# Side-chain replacements in a nanobody directed at ribosomal protein bS6m

A helix-borne leucine, with an aspartate, a proline and an arginine in the loop just beyond it, distinguished the site studied here. The target was the small ribosomal subunit protein bS6m from *Phaeosphaeria nodorum*, or possibly one domain of it, and the binder was a nanobody (VHH). All structures and binding effects described here were predicted by computation, and none was measured in the laboratory.

Target sequence: MLYEMIGVVRPGRLSEVKEIAKTAGNIILSQQGVVRGYSNWGTFLLPKPAKKLQSTHHYGHHFIMRFDASARAQHALRRTMSLDPRLIRYSVVKMGEKFEHIKDVPGVAKFR

Starting nanobody: EVQLVESGGGLVQAGGSLRLSCVASGITISGNTLAWYRQPPGNERDWVATIDDDETAYADSVKGRFTVSRDNAKNTLYLQMNSLEPEDTATYYCWDFNAEIWGQGTLVTVSS

The predicted pose of the binder on its target:
């Protein structure tokens, strides 16, 4: 299965972007998947502001990872990404079969 | 009144271990998403670990050395810190994503 992950990280901390991208790739590799590559889109304005840790973010650093993995491997990716609050938003899209989309990182909004 | 109170910090030599506690009062932590953060001297707060039910995630800098856990009966969140390094020196805070509150922090100093 071919998937695409889009991650949106709070701006101004390139080391966090690199760390999150590496973690995402390592999850896929550890489940015998293949990372095809990354794209760094940089920081730009969010269509809707994101609220995290009592702060509102109007900008986010966007990166893309394209990968081949089992459904199990991409679910493992989603679980870990959902627990990382440095990601203010992410989505995983299945290419060539079924469109799947995760818009927001769970957390406070999940229980409001 | 809702409060989180951290304890267990102190001075420890590199390679040593500490266990931090975060006791909640005025709320029940069962079912909540909880996290540890740390603030090194002169820096911003950095994410360390998240726990939601039995699922955990860790920042790369602490993976394999730190373990987050909780005891719902004692209404307490824990952070077991092993193989401590001087770079782990920080004030450690707990955060409840559902209640949107910080603890007061506990200082950890790791000497070389």
């Amino acid at each position: 299965m071919l998937y695409e992950m889009i991650g949106v990280v709070r701006p101004g901390r390139l080391s966090e972007v690199k760390e999150i991208a590496k973690t995402a790739g390592n999850i896929i590799l550890s489940q015998q998947g293949v990372v095809r590559g990354y794209s760094n889109w940089g920081t730009f304005l969010l269509p809707k502001p994101a609220k995290k840790l009592q702060s509102t973010h109007h900008y986010g650093h966007h990166f893309i990872m394209r990968f081949d993995a089992s459904a199990r491997a991409q679910h493992a990716l989603r679980r870990t990404m959902s627990l990382d609050p440095r990601l203010i938003r992410y989505s995983v899209v299945k290419m060539g079969e079924k469109f799947e989309h995760i818009k927001d990182v769970p957390g406070v909004a999940k229980f409001r | 009144e809702v409060q989180l109170v951290e304890s267990g910090g102190g001075l420890v030599q590199a390679g040593g271990s500490l266990r931090l506690s975060c006791v909640a009062s005025g709320i029940t932590i069962s079912g909540n998403t909880l996290a540890w953060y740390r603030q090194p001297p002169g820096n911003e707060r950095d994410w360390v670990a998240t726990i939601d039910d039995d699922e955990t995630a860790y920042a790369d800098s602490v993976k394999g050395r730190f373990t987050v856990s909780r005891d719902n009966a004692k209404n307490t969140l824990y952070l077991q810190m092993n193989s401590l390094e001087p770079e782990d020196t920080a004030t450690y805070y707990c955060w409840d994503f559902n209640a949107e509150i910080w603890g007061q922090g506990t200082l950890v100093t790791v000497s070389s």

Residues were numbered sequentially along each chain, without an antibody numbering scheme. In the starting model, Thr50 and Ala57 of the nanobody's CDR2 lay against target Leu83, and Thr50 also hydrogen-bonded to its backbone. Framework Trp47 covered target Asp84, Pro85 and Arg86, while framework and CDR3 aromatics met target Leu53 and Gln54. Every replacement was made in the nanobody, and each mutant was compared with its parent, the best design up to that point.

## Gly31Pro + Ala59Gly + Phe97Met

For binding to the target, Gly31Pro + Ala59Gly + Phe97Met was predicted to be very harmful. Phe97 in CDR3 had rested on target Pro85, whereas Ala59 in CDR2 only grazed the target and Gly31 in CDR1 made no steady contact. The mutant could not be placed reliably. Losing the aromatic ring may have mattered, but so may the altered backbone flexibility from proline and glycine.

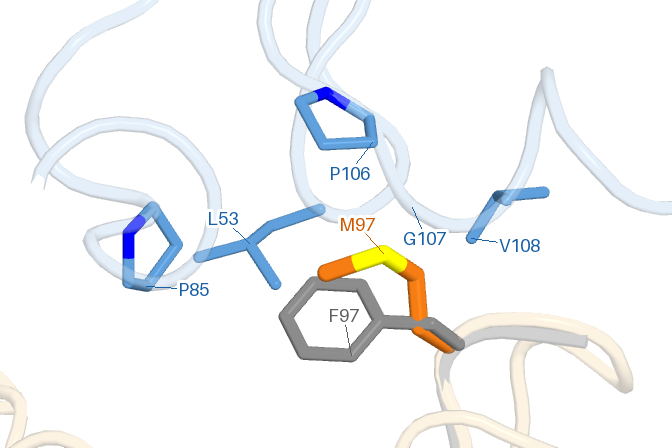
Phe97Met laid onto the parent's pose near target Leu53 and Pro85, with the old side chain gray, the new one orange and target residues blue. These views use one predicted model apiece and draw its polar contacts as dashes; the description keeps to bonds found in a majority of the models.

## Glu55Val

For the Glu55Val variant, the interface was modelled as binding far worse. Glu55 in CDR2 had lain against target Arg79, and with valine no dependable pose emerged. Removing an acid beside an arginine could be costly, although the contacts alone did not explain so large a loss.

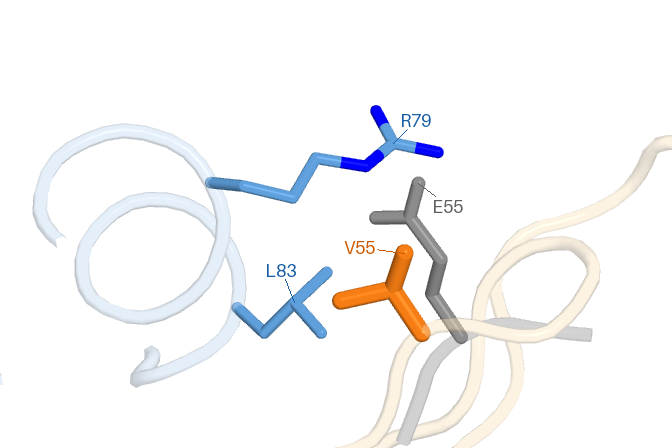
Glu55Val with target Arg79 and Leu83.

## Glu55Val + Ala59Arg

With Glu55Val + Ala59Arg, binding was likely to be better. Val55 kept the contact with target Arg79 and added nonpolar packing on Leu83. Elsewhere, nanobody Phe97 left target Pro85, and Glu100 lost its backbone hydrogen bond to target Gln54. Since valine alone had fared badly, Arg59 made the difference in this background, though its position near the like-charged target Arg86 did not show why. This mutant became the parent.

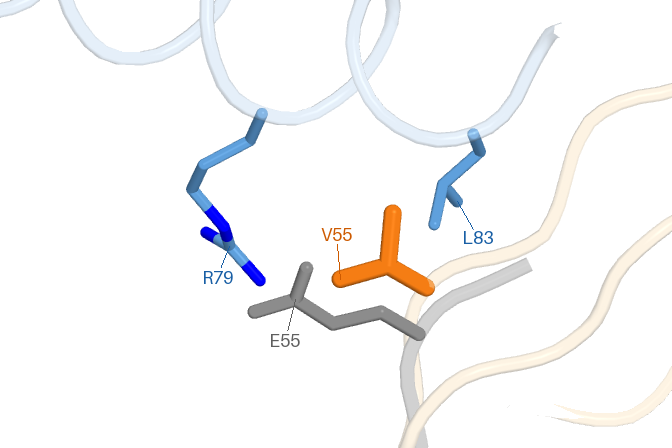
Glu55Val in the double mutant, with target Arg79 and Leu83.

## Thr50Leu + Asp54Ser + Glu100Met

Thr50Leu + Asp54Ser + Glu100Met was computed to be severely detrimental, leaving no credible complex. Leucine lacked the hydroxyl that probably bonded Thr50 to the target Leu83 backbone, and serine could not keep the salt bridge from CDR2 Asp54 to target Arg79. Either loss was a plausible cause, while Glu100 in CDR3 had merely brushed target Gln54.

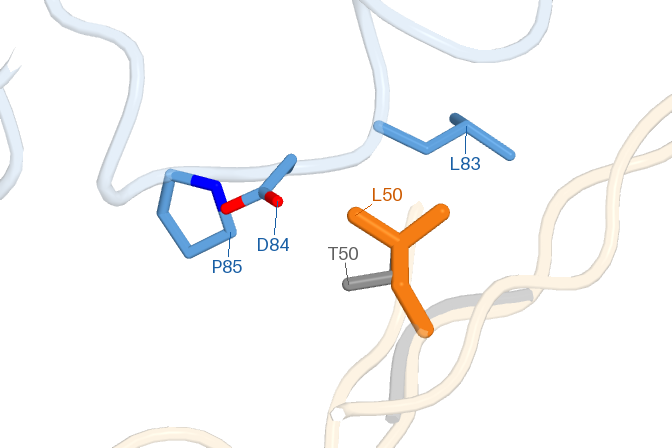
Thr50Leu superimposed on the parent's pose, with target Leu83, Asp84 and Pro85.

## Thr33Ala + Asp54Gly + Ala57Gly

The Thr33Ala + Asp54Gly + Ala57Gly variant was predicted to bind much worse, and its position was unresolved. The replacements removed the salt bridge to target Arg79, the Ala57 methyl group on target Leu83, and the Thr33 side chain's marginal approach to that leucine from CDR1. The glycines may also have loosened CDR2.

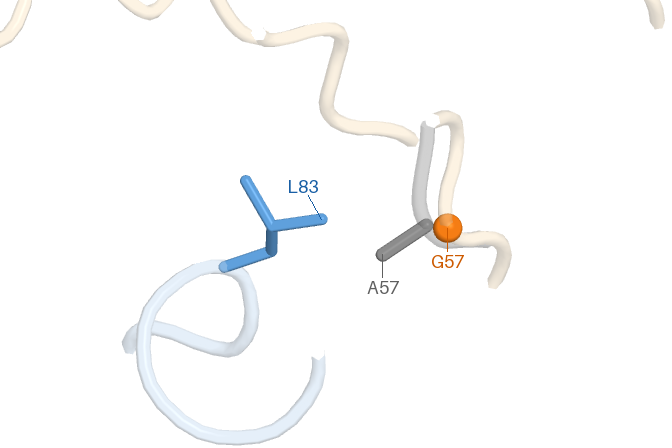
Ala57Gly beside target Leu83.

## Phe97Tyr

With Phe97Tyr, binding was likely to be comparable. Phe97 lay on target Leu53 in this parent, and tyrosine did the same, suggesting that the added hydroxyl was simply tolerated. Framework Asp46 gained a salt bridge to target Arg10 but also approached the like-charged Glu16. The parent was kept.

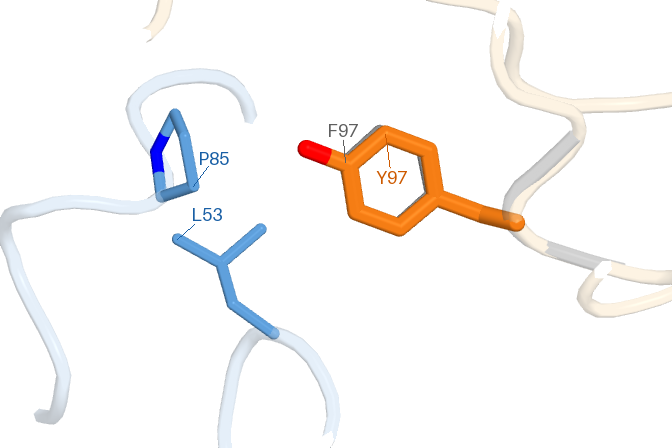
Phe97Tyr with target Leu53 and Pro85.

## Asp52His + Ala57His

For predicted binding, Asp52His + Ala57His was highly damaging. In CDR2, Asp52 had only skimmed target Leu83, while Ala57 sat directly against it. No trustworthy pose was found, perhaps because the imidazole rings could not be accommodated among the parent's other side chains.

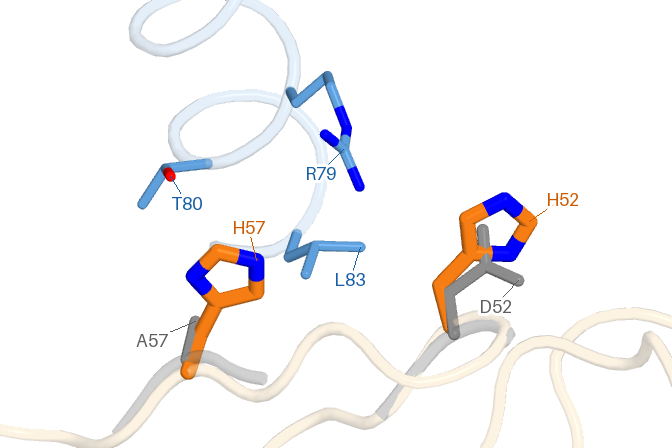
Ala57His and Asp52His laid onto the parent's pose near target Arg79, Thr80 and Leu83.

## Ala57His

The Ala57His variant was likewise modelled as binding far worse, with no settled orientation. This replacement was therefore sufficient for the predicted loss. The space where alanine met target Leu83 apparently did not accept a ring in this parent.

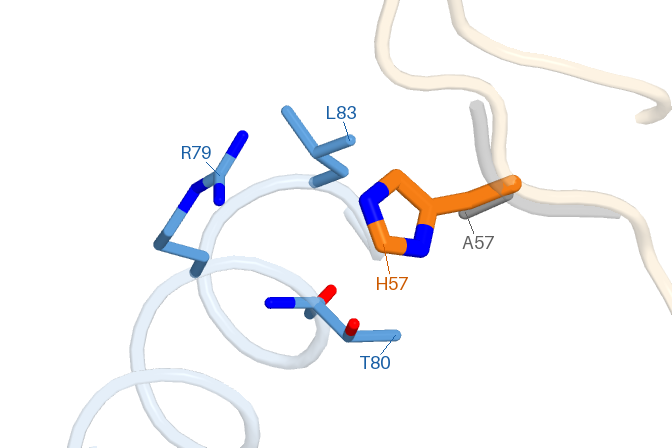
Ala57His superimposed on the parent's pose, with target Arg79, Thr80 and Leu83.

## Ala57Phe + Arg59Ala

With Ala57Phe + Arg59Ala, binding was likely to be much poorer, and no reliable complex formed in the model. Phenylalanine may have crowded target Leu83. However, removing Arg59 from beside target Arg86 also restored the unfavorable pairing of Val55 with Ala59, so the ring could not be blamed alone.

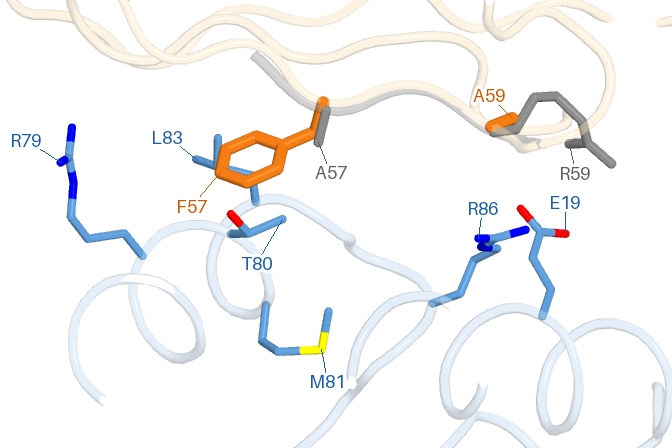
Ala57Phe and Arg59Ala laid onto the parent's pose near target Glu19, Leu83 and Arg86.

## Thr50Asn + Val55Thr

Thr50Asn + Val55Thr was predicted to be very harmful, and the pose became uncertain. Both original residues had contacted target Leu83. Asparagine can form hydrogen bonds, but its amide may have been misplaced for the backbone bond that Thr50 made. Threonine at 55 preserved valine's shape while making it more polar.

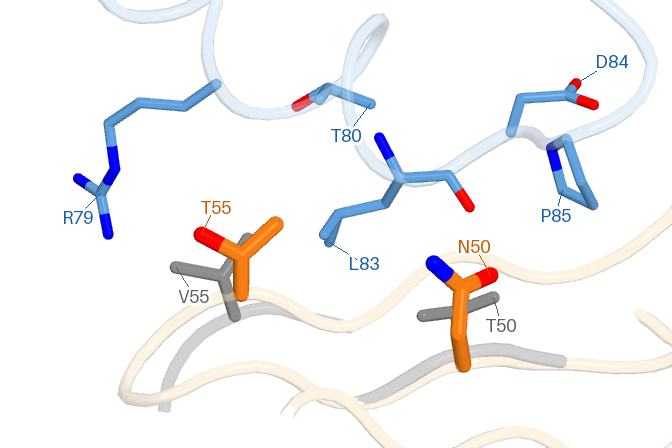
Thr50Asn and Val55Thr superimposed on the parent's pose, with target Arg79, Leu83 and Asp84.

## Val55Asp + Thr56Ser + Arg59Ala

The Val55Asp + Thr56Ser + Arg59Ala variant was computed to bind about as well as the parent. Asp55 retained contact with target Arg79 but lost Leu83, Ser56 in CDR2 remained peripheral, and Ala59 removed the charge near target Arg86. Nanobody Phe97 and Glu100 regained their original contacts with target Pro85 and Gln54. Arg59 thus seemed dispensable when position 55 was acidic, at least alongside Ser56. The parent was retained.

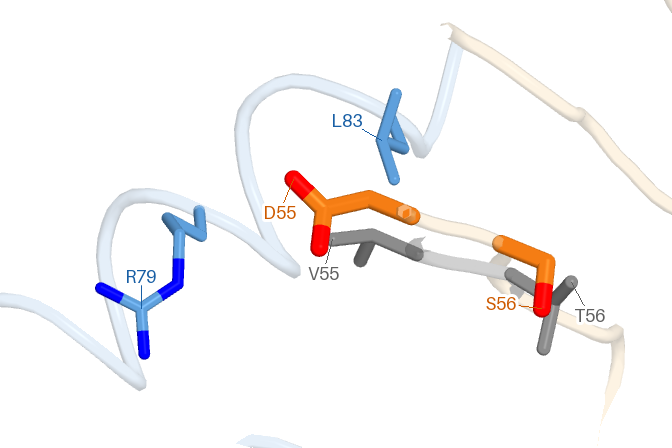
Val55Asp and Thr56Ser with target Arg79 and Leu83.

## Phe97Ile + Glu100Phe

With Phe97Ile + Glu100Phe, binding was likely to be far poorer, and the nanobody could not be positioned with confidence. Isoleucine replaced the flat ring on target Leu53, and phenylalanine replaced an acid at the fringe of target Gln54. Together with the methionine and tyrosine mutants, this hinted that position 97 preferred an aromatic residue, without isolating the effect.

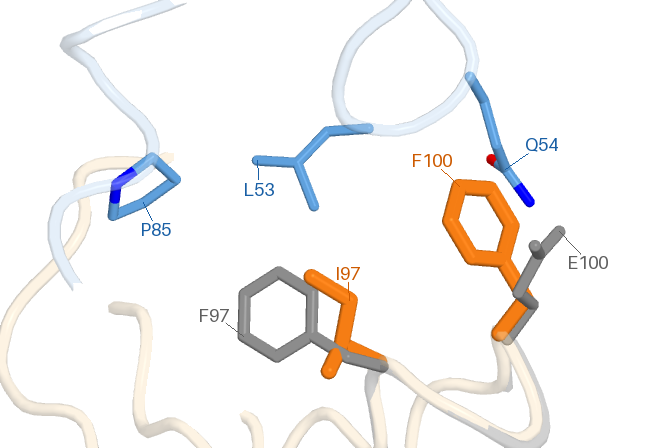
Glu100Phe and Phe97Ile laid onto the parent's pose near target Leu53, Gln54 and Pro85.

## Asp52Leu + Val55Leu + Glu100Asp

For binding, Asp52Leu + Val55Leu + Glu100Asp was modelled as strongly detrimental, with no convincing pose. Of the residues replaced, only Val55 had made substantial contact, with target Arg79 and Leu83. Added hydrophobic bulk around the target leucine brought no evident benefit, but the contacts did not identify the cause of the loss.

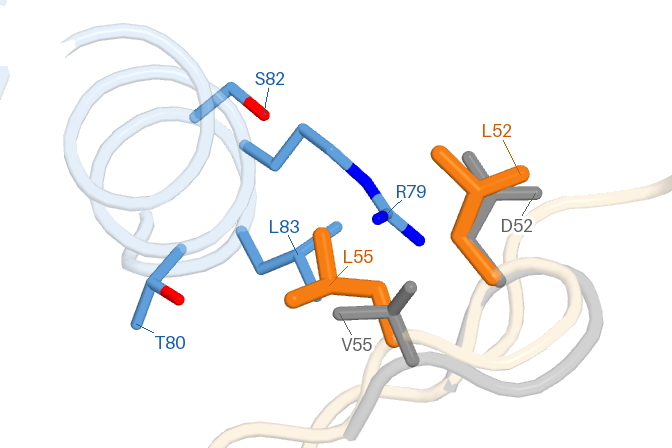
Val55Leu and Asp52Leu superimposed on the parent's pose, with target Arg79, Thr80 and Leu83.

## Thr50Ser + Asp52His + Ala57His

The Thr50Ser + Asp52His + Ala57His variant was predicted to bind better. Ser50 preserved both the packing on target Leu83 and the hydrogen bond to its backbone, while His52 stayed marginal. His57 extended beyond alanine's reach, lying against target Thr23, Thr80, Leu83 and Asp84 and hydrogen-bonding to Asp84. Framework Asp60 gained a salt bridge to target Lys22, and Asp46 gained one to target Arg10 while nearing Glu16.

The same histidines had fared badly with Thr50, so serine was the deciding difference. Removing threonine's methyl group may have let His57 settle where its ring could both pack and bond. This mutant became the parent.

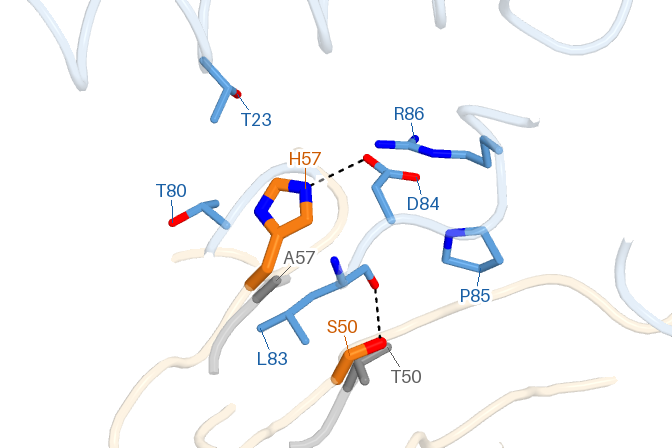
Ala57His and Thr50Ser with target Thr23, Thr80, Leu83 and Asp84.

## Ile51Met + Val55Thr + Arg59Asp

With Ile51Met + Val55Thr + Arg59Asp, binding was likely to be much poorer, and no reliable pose remained. Ile51 in CDR2 had scarcely met target Leu83, whereas Val55 had lain against it. Aspartate at 59 might have complemented target Arg86, but the target's acidic Glu19 was also nearby. The individual effects could not be separated.

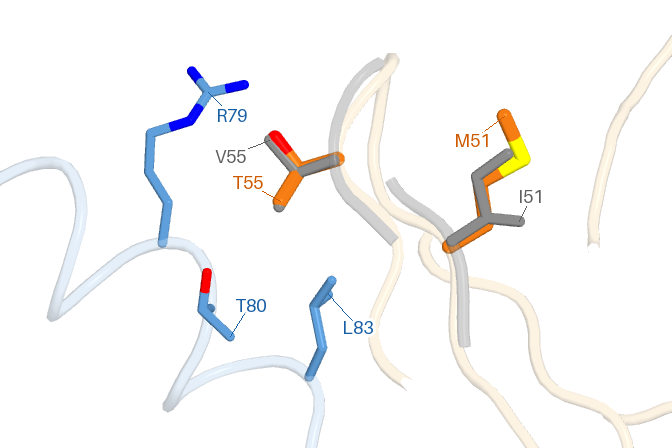
Val55Thr and Ile51Met laid onto the parent's pose near target Arg79, Thr80 and Leu83.

## Ser50Trp + Asp54Tyr

Ser50Trp + Asp54Tyr was computed to be very harmful to binding and gave no well-defined complex. Asp54 had only a slight contact with target Arg79 in this parent. The likelier cause was tryptophan, which put a large ring where a small hydroxyl-bearing residue had met the target Leu83 backbone.

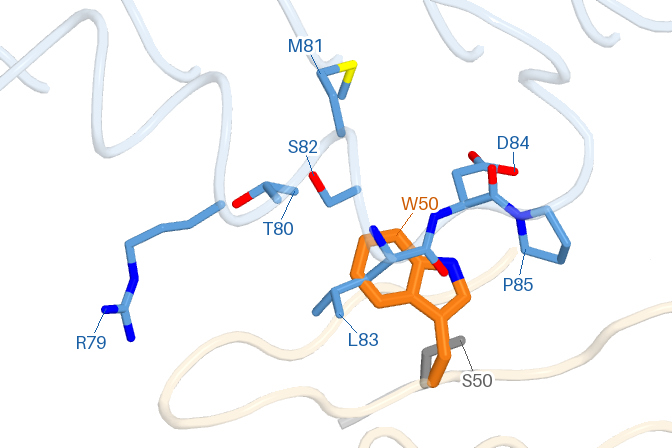
Ser50Trp superimposed on the parent's pose, with target Leu83, Asp84 and Pro85.

## Tyr58Asp

For the Tyr58Asp variant, the interface was predicted to bind better. This CDR2 position barely reached target Glu19 with either side chain. Its neighbor Arg59, however, gained a salt bridge to target Glu16, while also approaching the like-charged Arg10. The benefit was therefore probably indirect, through repositioning of the arginine. This mutant became the parent.

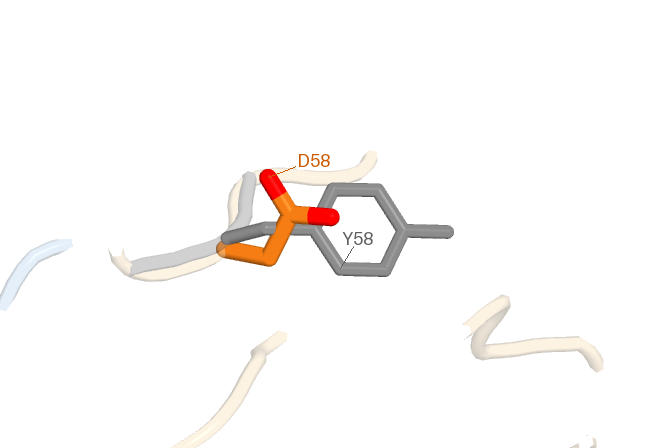
Tyr58Asp, with no target residue close enough to be drawn.

## Ser50Lys + His52Asp + His57Tyr

With Ser50Lys + His52Asp + His57Tyr, binding was likely to be far poorer, and the pose was indeterminate. Lysine introduced a long, charged chain at the contact with target Leu83. Tyrosine was probably too long to reproduce the His57 hydrogen bond to target Asp84. Position 52 had contributed little direct contact.

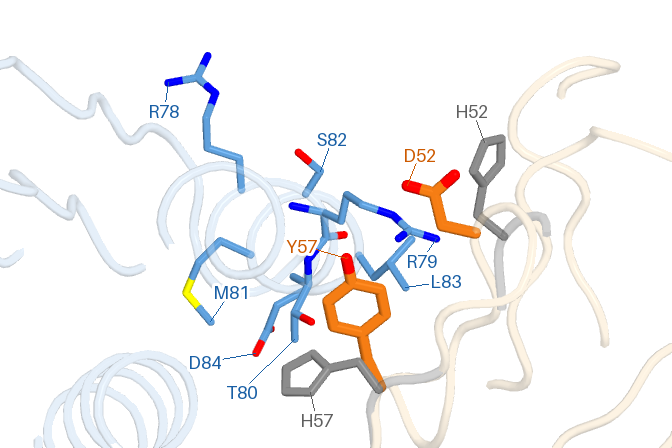
His57Tyr and His52Asp laid onto the parent's pose near target Thr80, Leu83 and Asp84.

## Ser50Thr + His57Asp + Asp58Tyr

For binding, Ser50Thr + His57Asp + Asp58Tyr was predicted to be severely harmful, again without a dependable pose. Aspartate at 57 gave up the ring's packing and would have faced the like-charged target Asp84. The other replacements each reversed an earlier favorable change, so the loss may have had several sources.

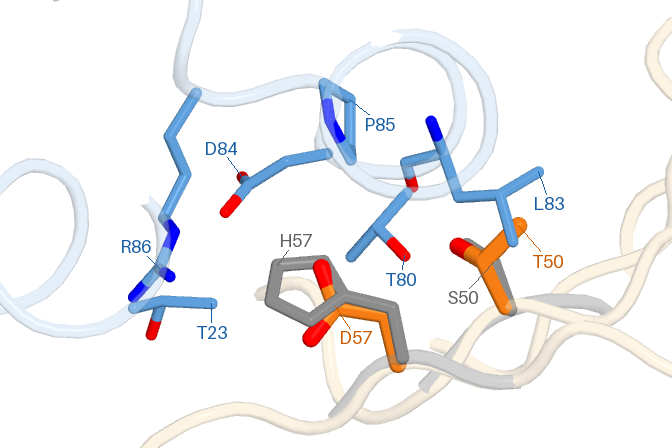
His57Asp and Ser50Thr superimposed on the parent's pose, with target Thr23, Leu83 and Asp84.

## The resulting design and the preferences of the site

The best design carried Thr50Ser + Asp52His + Glu55Val + Ala57His + Tyr58Asp + Ala59Arg, all in CDR2. It was predicted to bind far better than the starting nanobody, although confidence in its interface was only moderate.

Final nanobody: EVQLVESGGGLVQAGGSLRLSCVASGITISGNTLAWYRQPPGNERDWVASIHDDVTHDRDSVKGRFTVSRDNAKNTLYLQMNSLEPEDTATYYCWDFNAEIWGQGTLVTVSS

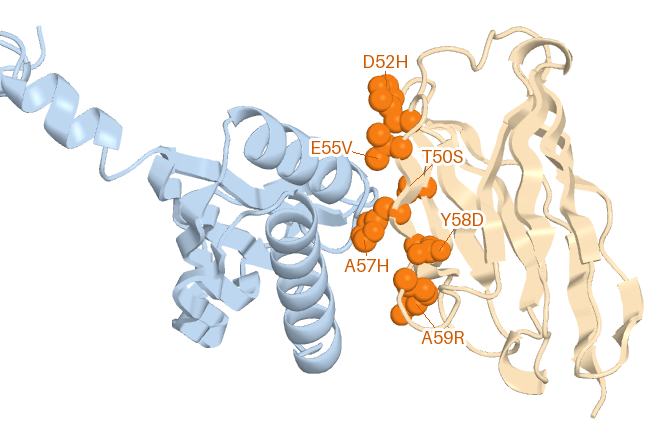
The whole final complex, with the target pale blue, the nanobody pale orange and side chains differing from the start shown as orange spheres.

The predictions favored a close fit around target Leu83. Nanobody position 50 suited a small hydroxyl-bearing residue able to bond to that leucine's backbone. Position 57 suited histidine, which reached target Thr23, Thr80 and Asp84, but only in a mutant lineage with serine at 50. Position 55 accepted either an acid beside target Arg79 or valine against Leu83, the latter when Arg59 was present. Aspartate at 58 was favored, apparently helping Arg59 reach target Glu16.

Around this center, nanobody Trp47 covered the target's Asp84 to Arg86 loop, Phe97 met Pro85, Tyr37 met Leu53, and Trp95 and Trp102 met Gln54. Nanobody Asp46 and Asp60 paired with target Arg10 and Lys22. Of these supporting positions only 97 was varied, and it tolerated tyrosine.

The predictions disfavored mutants with larger residues at 50, with glycine, aspartate, phenylalanine or tyrosine at 57, or without an aromatic ring at 97, although these were all tested in combinations. Above all, they favored choosing CDR2 residues together, since both Val55 and His57 were predicted to be harmful alone yet belonged to the best design.